A phenylalanine on one strand of the target lies against a cluster of the binder's nonpolar side chains, and our tour of the site starts there. The target is the ATP synthase F1 complex delta/epsilon subunit N-terminal domain-containing protein from Candidatus Amesbacteria, and the binder is a nanobody, numbered sequentially along its chain. Every structure and outcome here comes from prediction, and real binding may differ.

Target sequence: MAKLALQVEVRSRQGLMFEGELFALSSFNKTGPFDVLPTHTNFITMIKDKLTLRRQDGRTEEINVADGVMMVEGNKVKVFLGITKT

Starting binder: EVQLVESGGGQVETGGSLRLSCQASGSISRFSLVAWFRQRPGKEREFVATIIIKDGITTYGSSVKGRFTISRDNAKSTVYLQMNSLKPEDTAVYYCYAIRGAAASWGQGTQVTVSS

Folding the sequences together gives this model.
Amino acid sequence: MAKLALQVEVRSRQGLMFEGELFALSSFNKTGPFDVLPTHTNFITMIKDKLTLRRQDGRTEEINVADGVMMVEGNKVKVFLGITKT
Amino acid sequence: EVQLVESGGGQVETGGSLRLSCQASGSISRFSLVAWFRQRPGKEREFVATIIIKDGITTYGSSVKGRFTISRDNAKSTVYLQMNSLKPEDTAVYYCYAIRGAAASWGQGTQVTVSS
């Protein structure tokens, strides 16, 4: 199997914000905080509040989230921020 | 917040063994993942081993695979790193790391020294 990694892309209305490998992701949805691990699961969820990018060396970066959608397919993750326009 | 405390570090000869423990202040059953990292002198921190708590899947860094084993004991709220066939290049500070509910915690580290 490949090493423990997620392949992640984060985009906003202004373009690409992040692309690369991560150890894990964390965020919040309507049921509360959750973590995404490279475990070959599939789901789609709306996200809010914060997106935490956890790098392979344990360093973290945080992105504030008003609204967004996260799509997880296996070890691949795509995030689209700023999806709601009123 | 969860506190993590490592123990079991020390000095050992090449070829020897040590078992590190990482005790959590709360139940580890709610963690997503527990991992060991290490920082060798003058080097960046590097991944050693991880266990995904829900299903017990383990992953190892290439330099330790076959020699190190990560395991857990939920009843004792503890994760272990069994280190066998130790080499001088395994000398490092070893850190426990855990992810729970969109938060991460680090232990303070325990020194492992492997002498020639």

That phenylalanine is target F23, and the binder meets it with L33, F37, F47 and Y97. The binder's CDR2 faces target L4, L37 and T39, while its CDR3 lies along target D35 and R54. Each candidate is built on the best design so far, the incumbent, and compared with it.

Would you expect I52L+A102I+A104K to loosen this binder's hold on the target? Yes, the predicted hold loosens, and no reliable pose emerges. Binder I52 originally rests on target L37 and T39, A102 touches F28 and makes backbone hydrogen bonds to D35 and R54, and A104 grazes R54. Extra bulk in CDR3 may disturb those bonds, but we cannot blame any single change.

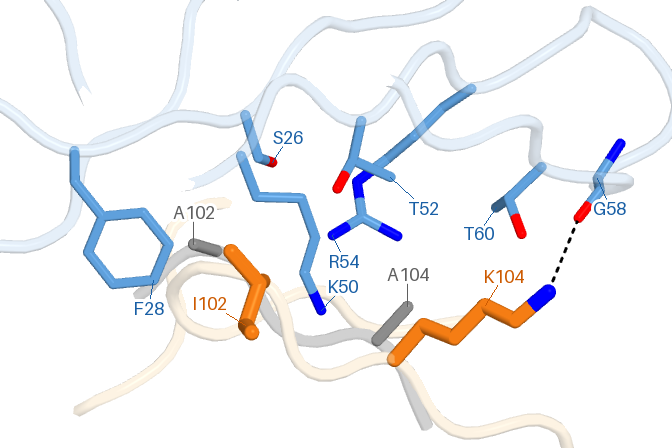
A102I and A104K near target F28 and R54, with old side chains in gray, new ones in orange and target residues in blue. Dashes in these pictures mark polar contacts in a single prediction; a bond that most other predictions lack is treated as absent in the text.

Is there any binding benefit from T59S? Yes, a predicted benefit. Serine sits against target L4 in CDR2 just as threonine does, while binder A102 loses its contact with F28. The contacts do not explain the gain. This candidate becomes the incumbent.

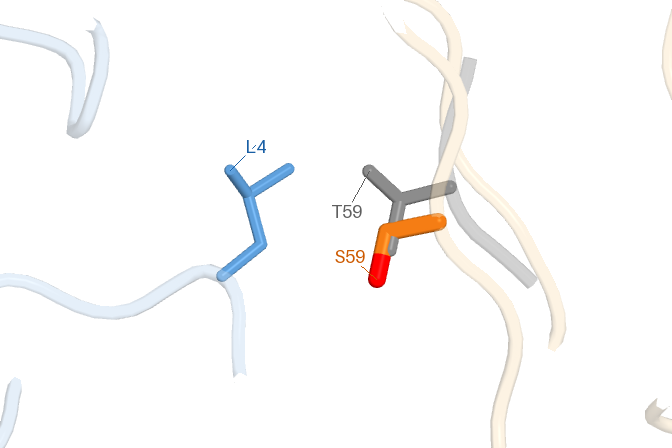
T59S beside target L4.

Is the I99M variant likely to gain or lose affinity? Likely to lose a great deal. In CDR3, isoleucine lies against target D35 and R54, whereas with methionine the binder finds no convincing placement. A longer, more flexible chain may brace this spot less well than a compact, branched one.

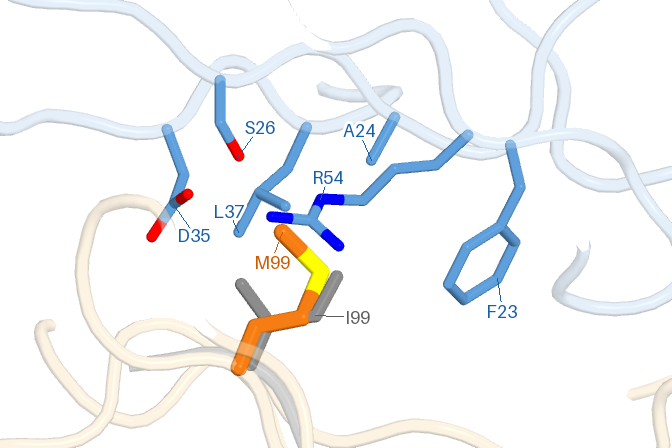
I99M among target F23, D35, L37 and R54.

Weaker or stronger: the binder with L33W? Much weaker, by prediction. The CDR1 leucine nestles against target F23 and L37, and tryptophan leaves the pose uncertain. Its double ring is probably too large for the space.

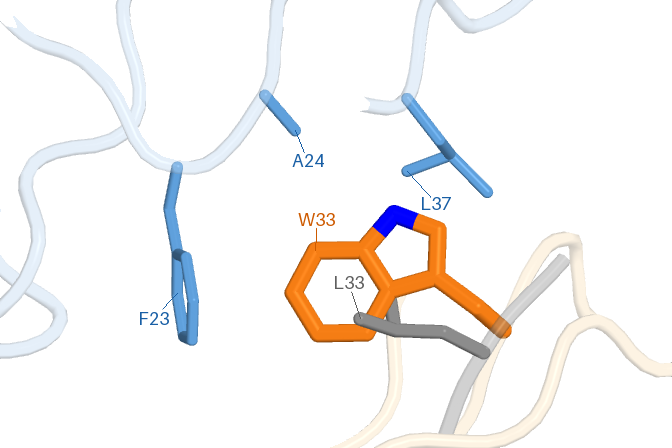
L33W with target F23, A24 and L37.

What's the likely effect of A102F? Likely a large loss in binding, with no dependable pose. The incumbent's alanine touches target P33 and brings its backbone close enough to bond with D35 and R54. A phenyl ring plausibly pushes that backbone away.

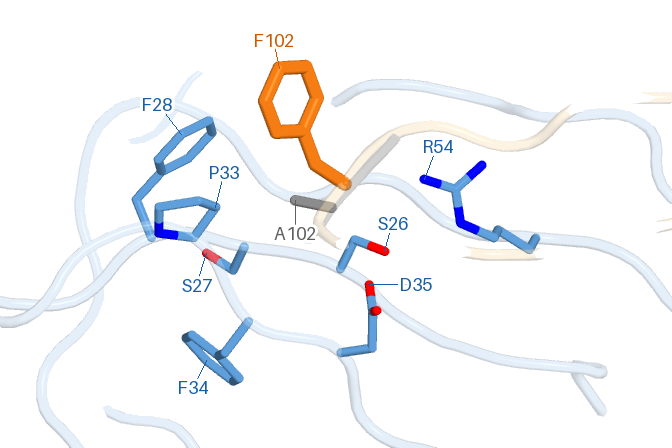
A102F near target F28, P33, D35 and R54.

What happens to affinity when S59M is introduced? Predicted affinity falls. Methionine keeps serine's contact with target L4 and reaches P38 too, so touching more of the target is no guarantee. Since serine also beats threonine, a small side chain seems to suit this position.

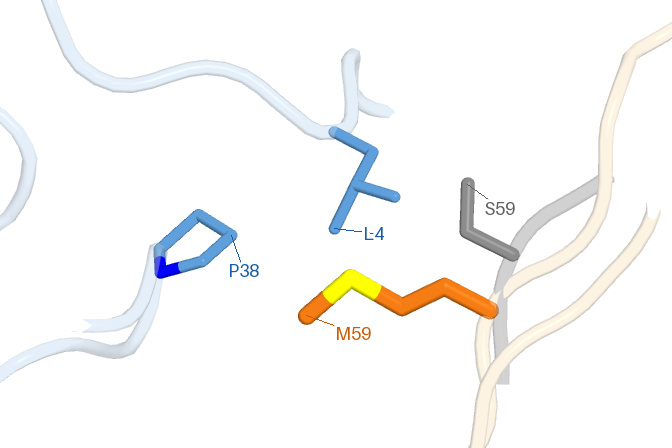
S59M with target L4 and P38.

Would you expect V34M+S59T+R100L to loosen the hold? Yes, sharply in the model, which no longer settles on a pose. In the incumbent, V34 has no consistent target contact, S59 lies on L4, and R100 only brushes D35. The starting design docks with T59, so that reversion alone seems an unlikely cause, but the three effects cannot be separated.

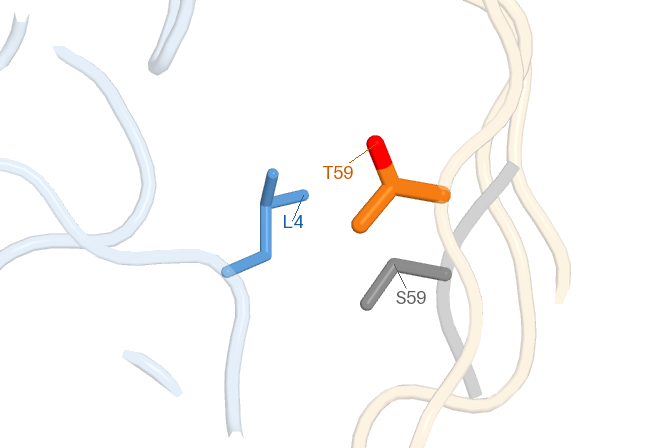
S59T, one of this candidate's changes, beside target L4.

Does Y97V bring any binding benefit? None; it is predicted to be a severe liability. The tyrosine, at the base of CDR3, presses on target F23, and with valine there is no trustworthy complex. Valine is nonpolar too, but probably lacks the reach and flat face of a ring.

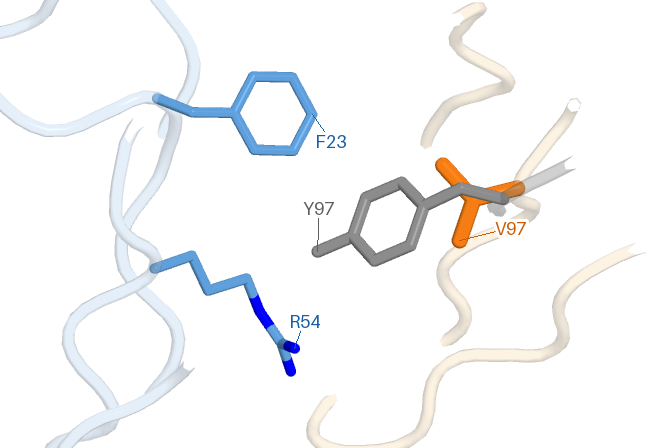
Y97V near target F23 and R54.

Should the S32V+G101I+A103Q variant gain or lose affinity? It is expected to lose heavily, and its pose is unresolved. Binder S32 hydrogen-bonds to target D35 and touches L37, the G101 backbone also bonds to D35, and A103 skims R54. Valine has no hydroxyl to offer the aspartate, a plausible cost, though either accompanying change could matter as well.

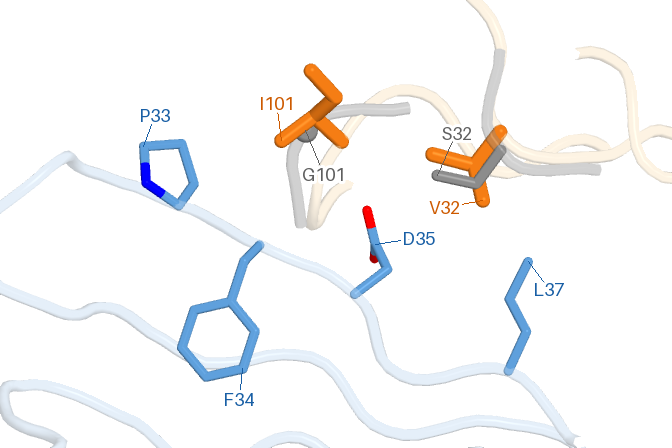
S32V and G101I around target P33, D35 and L37.

Is the binder weaker or stronger with I52Y? Much stronger, the model predicts. Isoleucine touches target L4, L37 and T39; tyrosine spreads across L37, P38 and T39. Aromatic rings often pack well on proline, which may explain the gain. An unfavorable approach of like charges, binder E44 to target D57, also disappears in this model. We have a new incumbent, carrying T59S+I52Y.

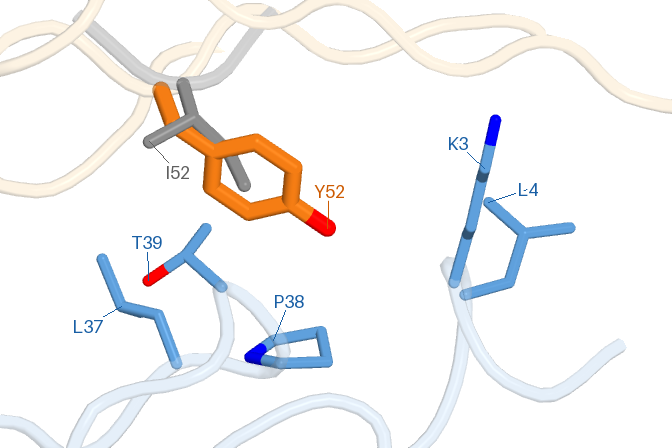
I52Y with target L4, L37, P38 and T39.

What is Y97D likely to do? Likely a steep loss in binding. The ring that meets target F23 gives way to a short, charged side chain, and no credible pose remains. Aspartate is a poor partner for a phenyl ring, and any attraction to nearby target R54 apparently fails to compensate.

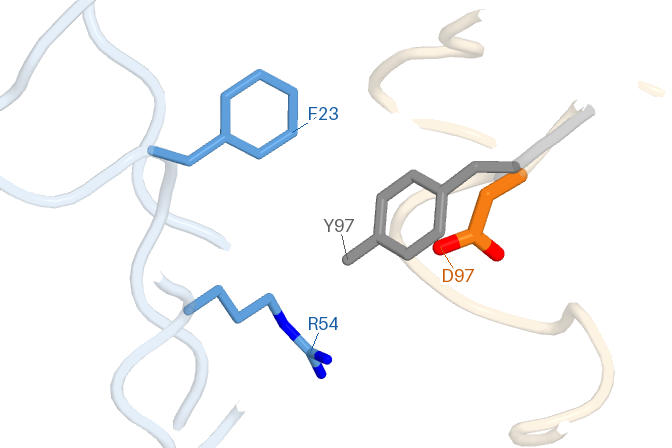
Y97D laid onto the earlier design's pose, near target F23 and R54.

How does affinity respond to L33A? Computed affinity falls. Leucine leans on target F23, while alanine merely grazes L37. Binder I99 now touches F23, and binder E44 is again close to target D57. With tryptophan also losing here, the space appears to favor a medium-sized side chain.

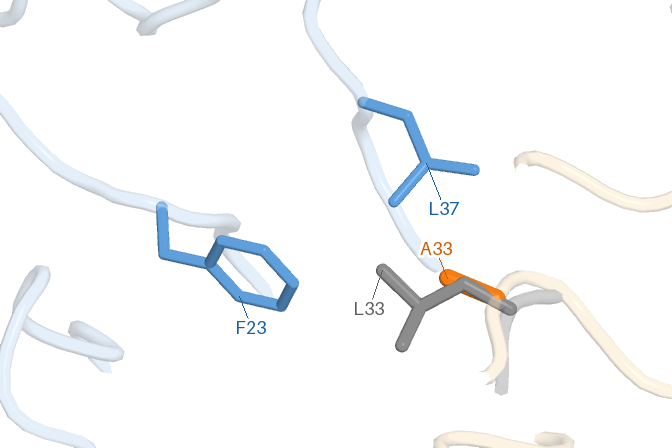
L33A beside target F23 and L37.

Would you expect I99L+R100K+G101R to loosen the hold? No, the predicted hold tightens. L99 lies against target D35 and R54 as isoleucine does, and K100, like the arginine before it, hardly touches D35. R101 keeps glycine's backbone hydrogen bond to D35 and adds packing on P33. That contact is a tempting explanation, but no candidate isolates it. All three changes pass into the new incumbent.

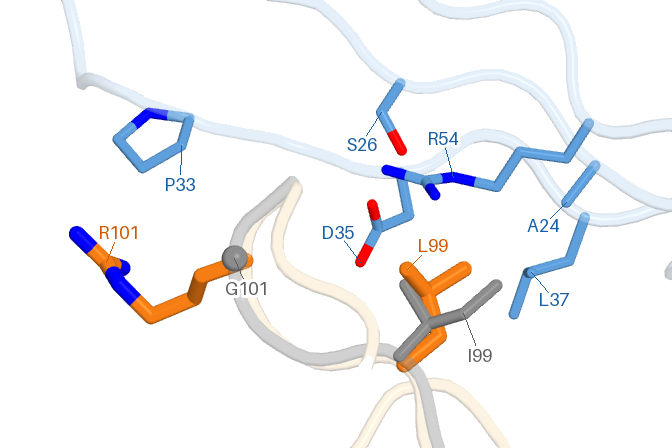
I99L and G101R with target P33, D35, L37 and R54.

Any binding benefit from Y52N? None; the model finds it a liability. The incumbent's tyrosine covers target L4, L37, P38 and T39, but asparagine reaches only L37. Binder S32 also loses touch with L37, and S59 loses a hydrogen bond to the L4 backbone. The broad ring seems to help seat its neighbors.

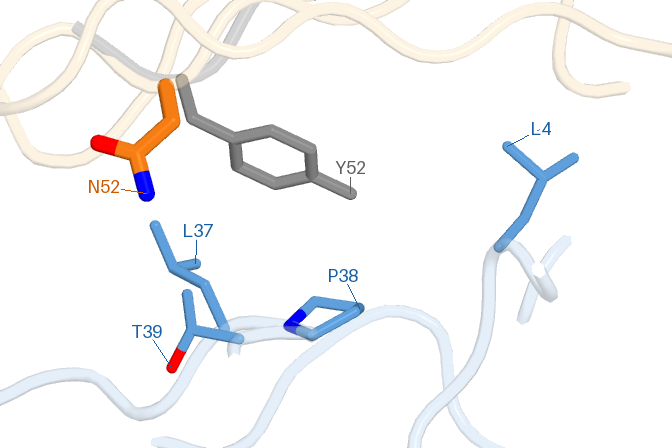
Y52N facing target L4, L37, P38 and T39.

Will the L99N variant likely gain or lose affinity? Likely it loses, by a wide margin. Leucine packs against target D35 and R54, while asparagine, similar in shape but polar, yields no firm pose. Despite its charged neighbors, this position appears to need a branched hydrocarbon.

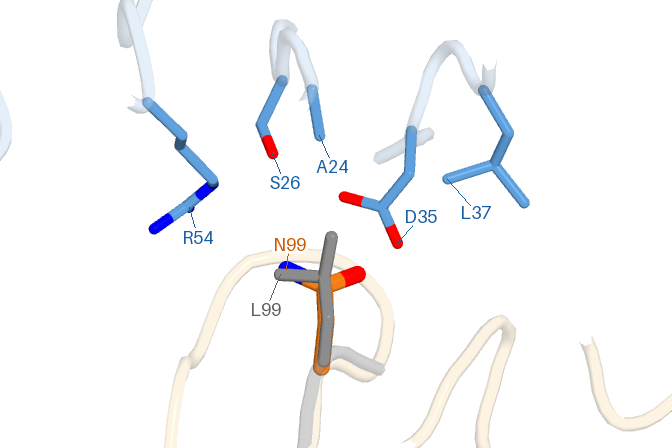
L99N laid onto the earlier design's pose, near target D35, L37 and R54.

Weaker or stronger with Y97W? Weaker, as modelled. Tryptophan keeps tyrosine's contact with target F23 and adds R54, and binder A35 now touches F23 too. The pose survives, as it does not with valine or aspartate, which suggests that a ring matters. Why the larger ring loses is not evident from the contacts.

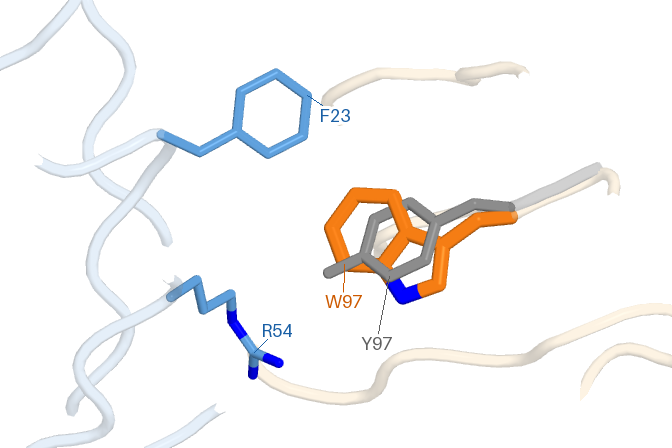
Y97W against target F23 and R54.

The best design overall therefore carries I52Y+T59S+I99L+R100K+G101R. It is predicted to bind far better than the starting design, and its modelled interface is confident.

Final binder: EVQLVESGGGQVETGGSLRLSCQASGSISRFSLVAWFRQRPGKEREFVATIYIKDGITSYGSSVKGRFTISRDNAKSTVYLQMNSLKPEDTAVYYCYALKRAAASWGQGTQVTVSS

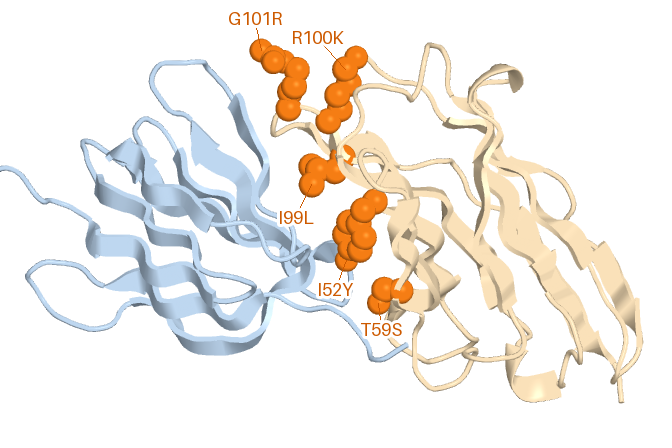
The whole final complex, with the target pale blue, the binder pale orange and side chains that differ from the start as orange spheres.

So what does this target want from a binder? Around target F23, the predictions favor a medium-sized leucine at binder position 33 and tyrosine at 97, alongside the untested F37 and F47. Across target L4, L37, P38 and T39, they favor tyrosine's broad ring at binder position 52, supported by a small serine at 59.

Along target P33, D35 and R54, the favored binder has leucine or isoleucine at 99, a small alanine at 102, and hydrogen bonds from the S32 hydroxyl and the backbone of 101 and 102. K100 and R101 belong to the best combination, though their separate worth is unknown. The predictions argue against tryptophan or alanine at 33, asparagine at 52 or 99, methionine at 59 or 99, a bulky ring at 102, and any of the replacements tried for Y97.